# Antibody variants against a helix and its flanking strands on FeoA

The antibody Fv reviewed here covers a compact surface on ferrous iron uptake protein FeoA from Eubacteriales. One helix presents two methionines, a glycine and an alanine as a mostly nonpolar face, edged by a lysine and an arginine. A neighbouring loop adds a leucine, and a nearby strand adds a tyrosine.

Target sequence: MKTLKDVKPGQSAVVDKVLVTGTAKGRLMAMGVLKGATIGVVKVAPLGDPIEVQIKGYNLSFRKSEAEQIMVL

Starting design: VH: QVQLVQSGAEVKKPGASVKVSCKASGYNVLDYFMHWVRQAPGQGLEWVGWIFFDEGDTFYAQKFRGRVTMTRDTSISTAYMELSRLRSDDTAVYYCARQNNIEGRHDLDYWGRGTLVTVSS VL: QAVLTQPPSVSGAPGQRVTISCTGSSSNIGGGLDVHWYQQLPGTAPKLLIYGNNKRASGVPDRFSGSKSGTSASLAITGLQAEDEADYYCQSFDISQADTVFGGGTQLTVL

Co-folded model of the target and the binder:
């Protein structure tokens, strides 16, 4: 199972599924993290956490545990 | 041609609930967010929330959490907004509006004509 | 209070240029989030006018234009016509609350 955590800096992936539920999922979807969206990984901190991505013209910072909840194609 | 057809005007007493519908046509509803935006008489636009048709996920403005419920029926391409415990200051025109999903856009590209909800004692 | 600040009213004579400002903050416009503009003619629903800061919606004349700089956006209308008399709203996304946010609206009067 490939997740956003597996995407290398400088590469992009297409979101397949968001595994979190409830309000956390709604916030991610509102920010553009939903099935079919393209997320670009900008950089990953030295310990693999956090992961900075770009989506819809703005940057988000994900914890490793959050990135593991975003499945990609 | 994209169209959003809303249900007719409602008159309610304080404490009641109202459910407004928005039937979409002319596109694949599963791929789009439907927003609800209200406008009190003589006032500006106020965002209520959205529903995503495919999985039915919702996100509500903080002001409305606990009083609003958004649902949809994908078989008839219809979104619903229910507002409970109505107060006189909920009197407004309630619009449904489609969020464009192309190229990462957040704009509301098509709007219903609005549903007037009047709350009076 | 509207999250985005617009002047309550502006006016101009036919043929003139008017501008409508929309001021936000670092959590929306200033954070790189796009601005969209809507026209609301009296008694009608809002209609998309400008999207993505400066792109005209289908059927919108080129005398309408948009721009964005810093924490602010601007809608410009040149060659002002009587039918431009309407309310105008800016809209953006606020990342701090994950909210869709509107300006308070601007009433344009054509003298």

All structures and binding changes described here are computed predictions, not measurements. Binder residues are marked HC for the heavy chain or LC for the light chain, and are numbered sequentially along each chain. Unmarked residues belong to the target. Each mutant is made from, and compared with, the best variant so far, called the working design.

## CDR-L3 at the end of the helix

LC Phe93Leu is evaluated for its effect on binding, and the predicted call is favorable. The phenylalanine in CDR-L3 rests against target Ala30 and Met31, while the leucine keeps only Met31. A smaller, more adaptable side chain may fit the methionine better, although the contacts alone do not explain the gain. LC Leu93 enters the working design.

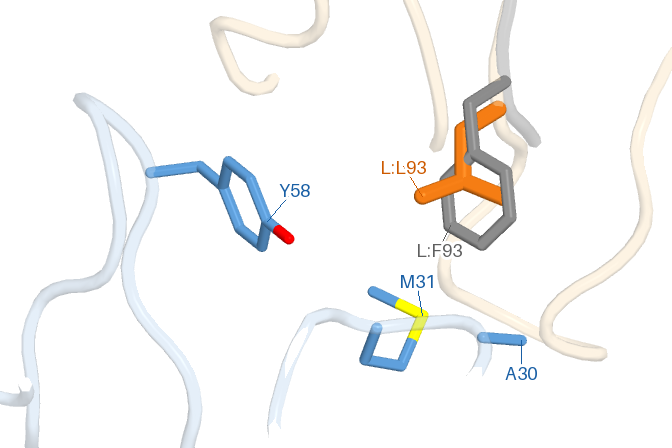
LC Phe93Leu beside target Ala30, Met31 and Tyr58, with the old side chain in gray, the new one in orange and target residues in blue. Here and below, any dashes link polar atoms that lie close in one sampled model; the text goes by what most predictions agree on, which may be fewer bonds.

## The heavy chain along the helix

Variant HC Trp50Leu/HC Asp57Lys/HC Glu103Gln, set against the target, shows a large loss in predicted affinity. In CDR-H2, HC Trp50 covers target Gly26, Met29 and Ala30, and HC Asp57 forms a salt bridge with Lys25. HC Glu103, in CDR-H3, only grazes Lys56. The mutant cannot be placed reliably, so its contacts are unknown. Losing the broad ring and setting a lysine against a lysine are both plausible causes.

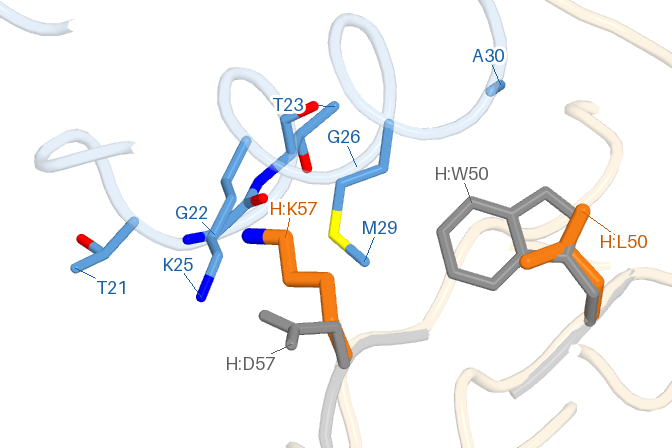
HC Asp57Lys and HC Trp50Leu, laid onto the working design's pose near target Lys25, Gly26, Met29 and Ala30.

In the presence of HC Phe33Ile/HC Trp50Tyr/HC Asn101Tyr, modelled binding appears greatly diminished. HC Phe33, in CDR-H1, starts out against target Met29 and Leu34, sharing the methionine with HC Trp50, while HC Asn101 in CDR-H3 just reaches Leu34. No dependable arrangement emerges for the mutant. Shrinking two aromatics around Met29 may leave it poorly covered, but the added bulk in CDR-H3 could also contribute.

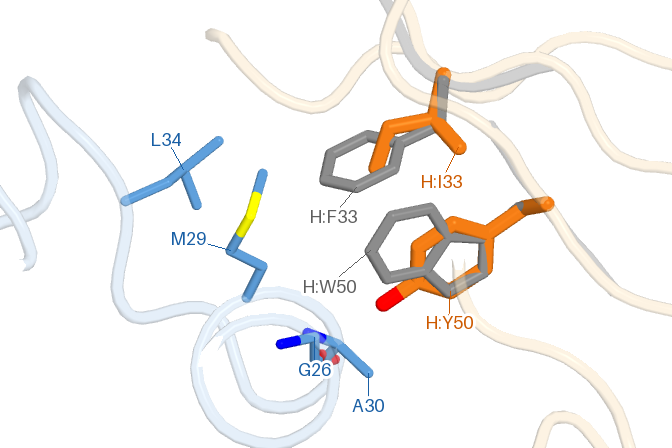
HC Trp50Tyr and HC Phe33Ile, overlaid on the working design's pose with target Gly26, Met29, Ala30 and Leu34.

Once HC Phe52Leu/HC Glu55Leu/LC Gly31Asn is introduced, the predicted interaction weakens sharply. Before the swaps, HC Phe52 in CDR-H2 lies against target Met29 and Leu34, HC Glu55 makes a second salt bridge to Lys25, and LC Gly31 in CDR-L1 brushes Tyr58. Where the mutant sits is uncertain. Leucine cannot pair with a charge, which makes the lost glutamate a reasonable suspect, though it is not tested alone.

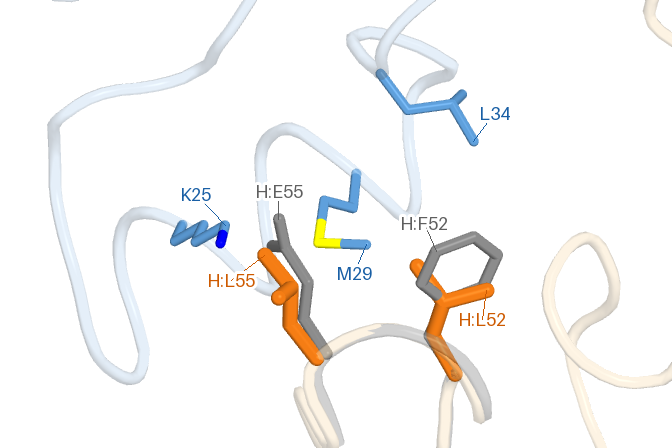
HC Phe52Leu and HC Glu55Leu, laid onto the working design's pose beside target Lys25, Met29 and Leu34.

The computed affinity conferred by HC Phe52Leu/HC Asp57Lys trails that of the working design by a wide margin. The pair takes a ring away from target Met29 and Leu34 and reverses a charge facing Lys25, leaving no trustworthy bound structure. Repulsion from Lys25 would fit both mutants that carry HC Lys57.

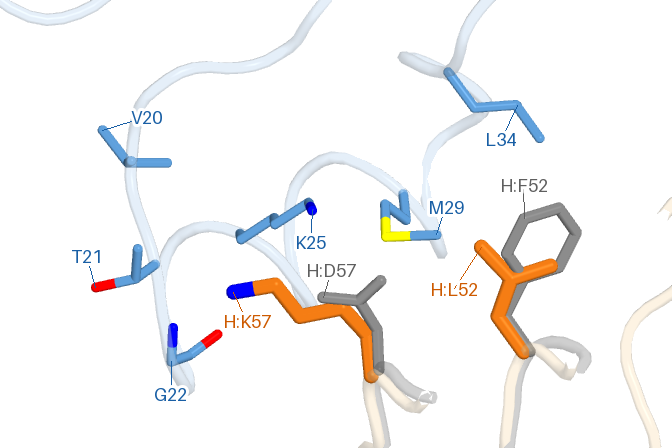
HC Asp57Lys and HC Phe52Leu, superimposed on the working design's pose near target Lys25, Met29 and Leu34.

## CDR-H1 beside the contact surface

For HC Leu30Thr, the predicted call on binding is neutral. Neither leucine nor threonine keeps a lasting contact with the target from this CDR-H1 position, which probably explains why a more polar side chain matters so little. The swap is not carried forward.

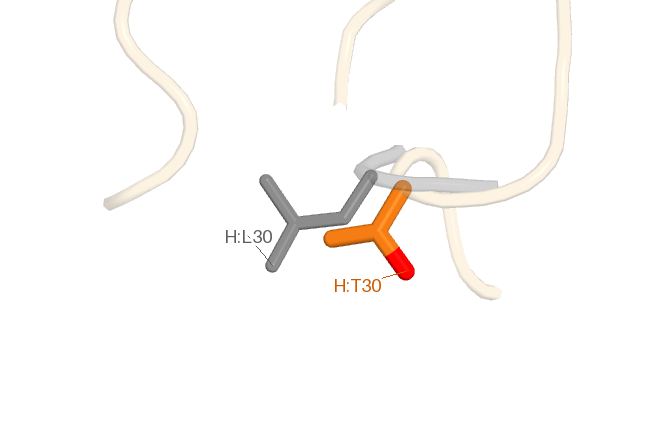
HC Leu30Thr, with no target residue close enough to be drawn.

## CDR-H2 and the light-chain loops

Variant HC Thr58His/LC Leu93Tyr/LC Ser96Asp shows a large loss in expected affinity. In the working design, HC Thr58 skims target Gly26, LC Leu93 sits against Met31, and LC Ser96 lightly touches Arg27. An aspartate might in principle pair with that arginine, but the mutant's placement is too uncertain to tell. Tyrosine may be too bulky or polar beside Met31, consistent with leucine outranking phenylalanine there, though the other swaps could share the blame.

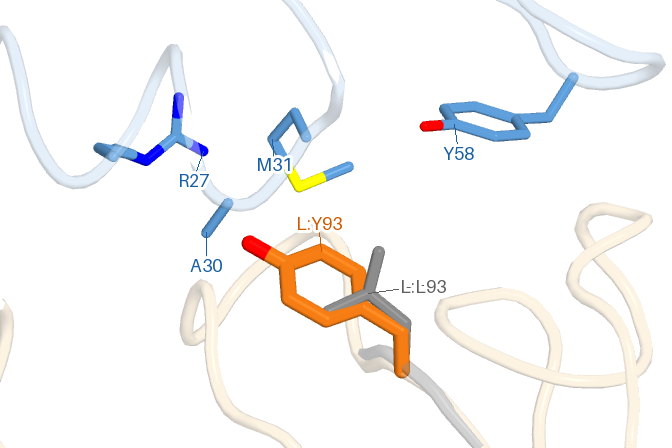
LC Leu93Tyr, laid onto the working design's pose with target Arg27, Ala30, Met31 and Tyr58.

In the presence of HC Thr58Gly/HC Phe59Met, predicted binding appears diminished. HC Phe59 spans target Thr23, Gly26 and Arg27 at the start of the helix. Methionine keeps the latter two but loses Thr23, and the new glycine gives up a faint contact with Gly26. A flat ring may cover this stretch better than a flexible chain, and glycine may also loosen CDR-H2.

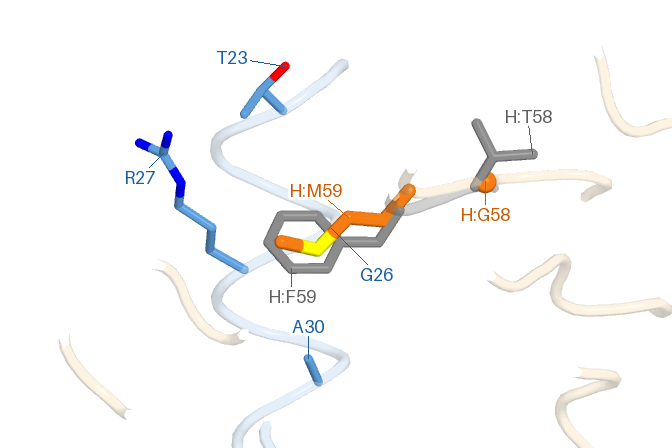
HC Phe59Met and HC Thr58Gly beside target Thr23, Gly26, Arg27 and Ala30.

Once HC Phe52Leu/LC Gly31Ala/LC Leu33Ile is introduced, the modelled interaction persists essentially unaltered. HC Leu52 holds target Met29 but no longer reaches Leu34. In CDR-L1, LC Ile33 lies against Tyr58 as the leucine does, and LC Ala31 remains a glancing neighbour of that ring. The aromatic at HC 52 therefore seems dispensable in this combination. The working design stays as it is.

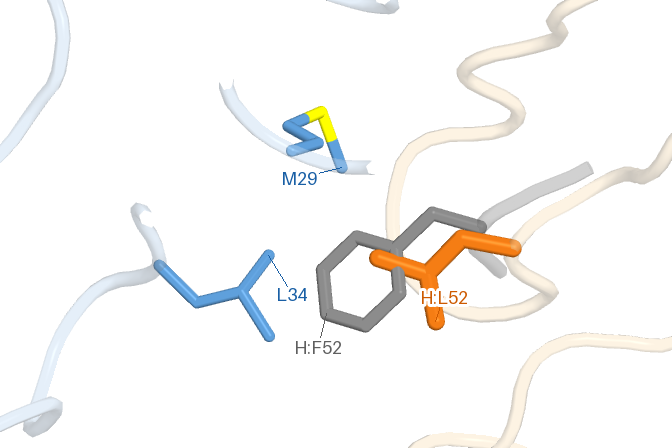
HC Phe52Leu with target Met29 and Leu34.

The predicted affinity conferred by LC Ala98Val trails that of the working design. This CDR-L3 alanine tucks against target Arg27 and Met31, whereas valine meets Ala30 and Met31 and loses the arginine. The site appears to suit a lone methyl group better than a branched side chain.

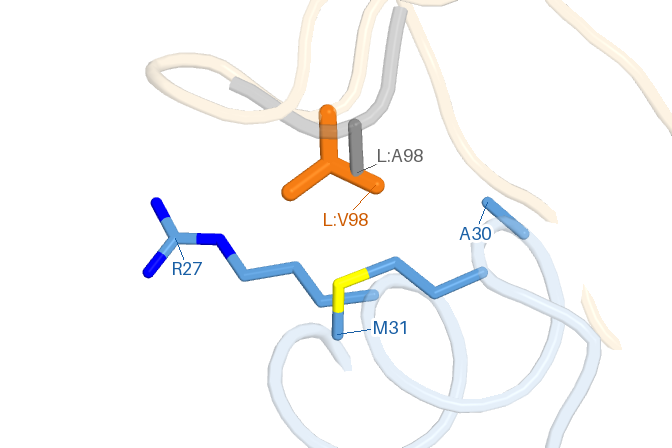
LC Ala98Val among target Arg27, Ala30 and Met31.

## Acidic residues facing target Lys25 and Lys56

HC Asp57Gly is evaluated on its own, and the predicted call is strongly unfavorable. The aspartate pairs with the charge of target Lys25 and also nestles against that lysine and Met29. With glycine there, the binder has no well-defined position. This single swap shows that HC Asp57 matters even without a charge reversal, probably through its salt bridge and packing, though extra loop flexibility may play a part.

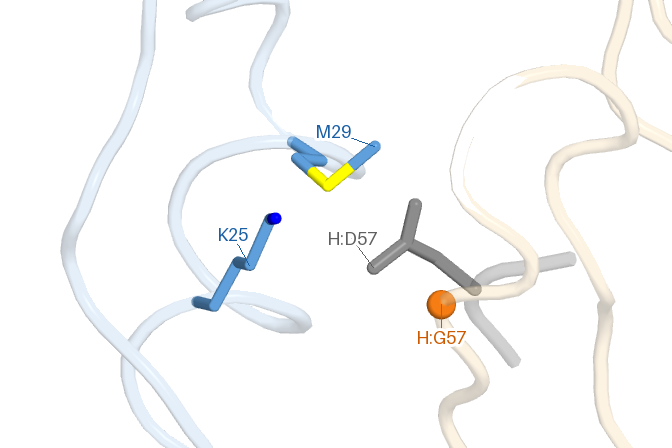
HC Asp57Gly beside target Lys25 and Met29.

Variant HC Phe52Leu/HC Glu103Asp/LC Gly31Ala gives a steep loss in computed affinity. Its contacts cannot be read with confidence. Two of these swaps are tolerated alongside LC Leu33Ile, so either shortening HC Glu103 is costly or that isoleucine compensates for them. The glutamate's marginal contact with target Lys56 does not explain so large a drop.

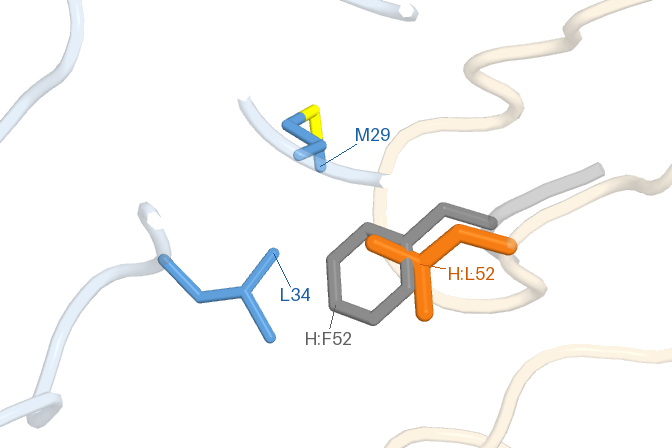
HC Phe52Leu next to target Met29 and Leu34.

In the presence of HC Glu55Tyr/HC Asp57Glu/HC Glu103Tyr, predicted binding appears much diminished. Both partners of target Lys25 change, one losing its charge and the other growing by a methylene, while a bulky ring replaces the acid near Lys56. No reliable complex results. Keeping one negative charge by Lys25 is not enough in this combination, perhaps because its reach matters too.

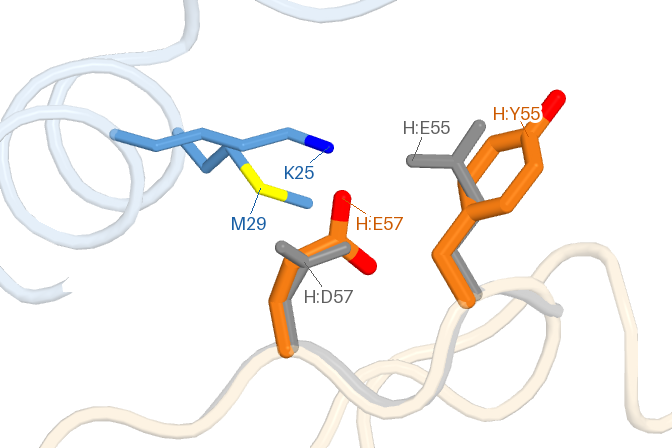
HC Asp57Glu and HC Glu55Tyr, overlaid on the working design's pose by target Lys25 and Met29.

## CDR-H3 and CDR-L3 by the loops and strands

Once HC Asn101Trp/LC Ile95Lys is introduced, the predicted interaction strengthens greatly. The tryptophan settles against target Leu34, which the asparagine hardly reaches. LC Lys95 keeps the isoleucine's contact with Met31 and exchanges a backbone hydrogen bond with Arg27 for a hydrogen bond to the backbone of target Asn59. Lysine plausibly suits this spot because its hydrocarbon stem can lie along the methionine while its amine reaches the strand. Both swaps join the working design.

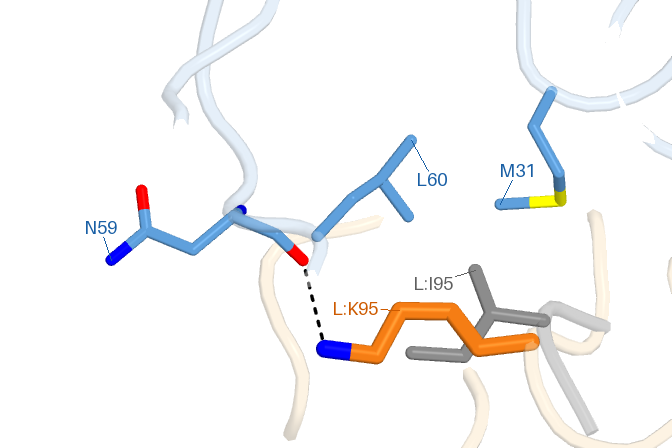
LC Ile95Lys with target Met31, Asn59 and Leu60.

The expected affinity conferred by HC Trp101Asn/LC Asn53Thr roughly equals that of the working design. The restored asparagine again only brushes target Leu34, and LC 53, in CDR-L2, makes no persistent contact with either side chain. Giving up the tryptophan thus seems to cost little. That points to LC Lys95 as the main source of the preceding gain, provided the CDR-L2 swap hides no offsetting effect. The working design keeps HC Trp101 and LC Asn53.

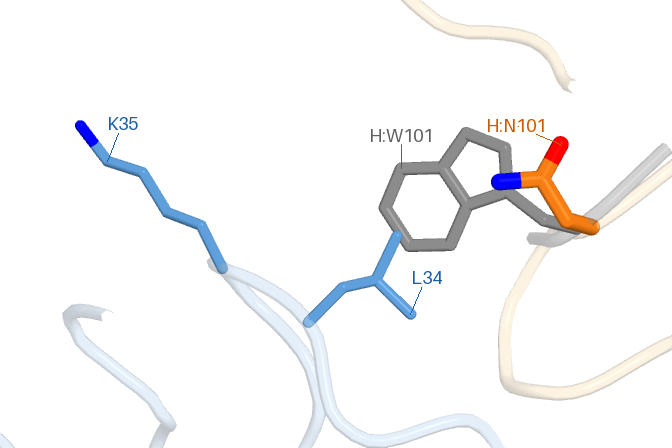
HC Trp101Asn near target Leu34 and Lys35.

HC Trp101Ile/HC Gly104Leu/LC Gln97Thr is evaluated for its effect on binding, and the computed call is favorable. HC Ile101 preserves the contact with target Leu34. HC Leu104 reaches Ala37 and Lys56, where glycine has no stable contact, and LC 97 remains unengaged. Elsewhere, HC Glu103 gains a backbone hydrogen bond with Lys56, HC His106 regains Tyr58, and HC Phe59 regains Thr23. A broader CDR-H3 footprint is a likely explanation, but no swap is isolated. All three are carried forward.

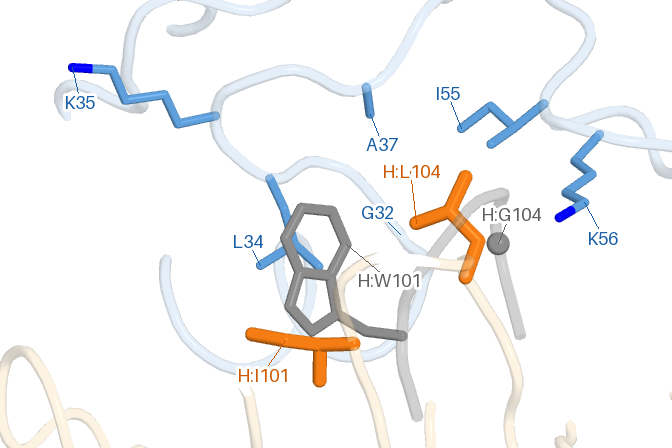
HC Gly104Leu and HC Trp101Ile with target Leu34, Ala37, Ile55 and Lys56.

## CDR-H2 at the start of the helix

Variant HC Phe59Gln, set against the target, shows a loss in predicted affinity. The ring's packing across target Thr23, Gly26 and Arg27 gives way to weak touches on Gly26 and Ala30. HC Arg65 also comes close to Arg27, bringing like charges together. As with the methionine mutant, the result suggests that this surface prefers a broad aromatic face. The swap is dropped.

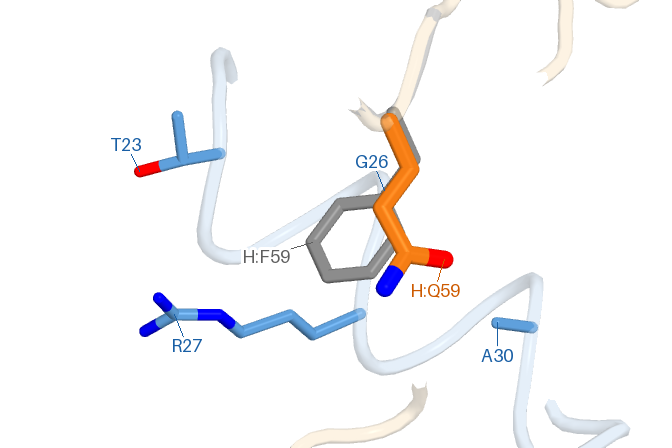
HC Phe59Gln beside target Thr23, Gly26, Arg27 and Ala30.

## The whole interface

The best design overall carries HC Asn101Ile/HC Gly104Leu/LC Phe93Leu/LC Ile95Lys/LC Gln97Thr. Its predicted binding is far better than that of the starting design, and its interface is modelled with confidence.

Final design: VH: QVQLVQSGAEVKKPGASVKVSCKASGYNVLDYFMHWVRQAPGQGLEWVGWIFFDEGDTFYAQKFRGRVTMTRDTSISTAYMELSRLRSDDTAVYYCARQNIIELRHDLDYWGRGTLVTVSS VL: QAVLTQPPSVSGAPGQRVTISCTGSSSNIGGGLDVHWYQQLPGTAPKLLIYGNNKRASGVPDRFSGSKSGTSASLAITGLQAEDEADYYCQSLDKSTADTVFGGGTQLTVL

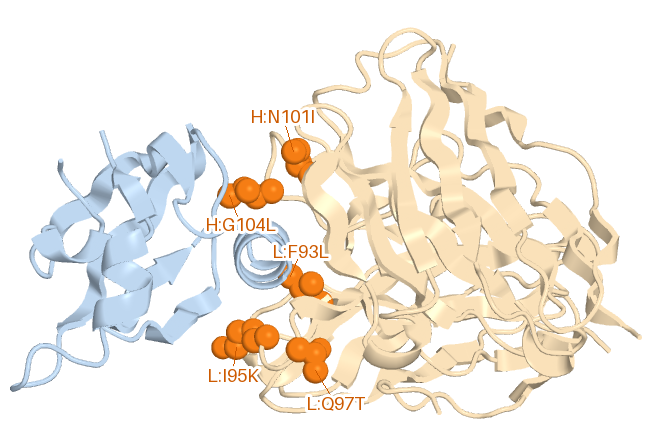
The whole final complex, with the target in pale blue, the binder in pale orange and side chains that differ from the start as orange spheres.

Along the helix, the predictions favor aromatic cover bordered by acids. HC Phe33, HC Trp50 and HC Phe52 surround target Met29, HC Phe59 lies over Thr23, Gly26 and Arg27, and HC Glu55 and HC Asp57 pair with Lys25. Single swaps support HC Asp57 and HC Phe59 directly. The others are tested only in combination, and leucine can stand in at HC 52 in one setting.

Around target Met31, they favor leucine at LC 93, a small alanine at LC 98, and a lysine at LC 95 that also lies against Leu60 and bonds to the Asn59 backbone. Beyond the helix, the preferred design sets aliphatic HC Ile101 on Leu34 and HC Leu104 on Ala37 and Lys56. It keeps HC Glu103 by Lys56, with HC His106 and LC Leu33 against Tyr58.

The predictions argue against removing or reversing the negative charge facing Lys25, giving up the ring at HC 59, and adding bulk at LC 93 or LC 98. Replacing HC Trp50 or HC Glu103 also looks risky, since every mutant that does so fares far worse, although always in the company of other swaps.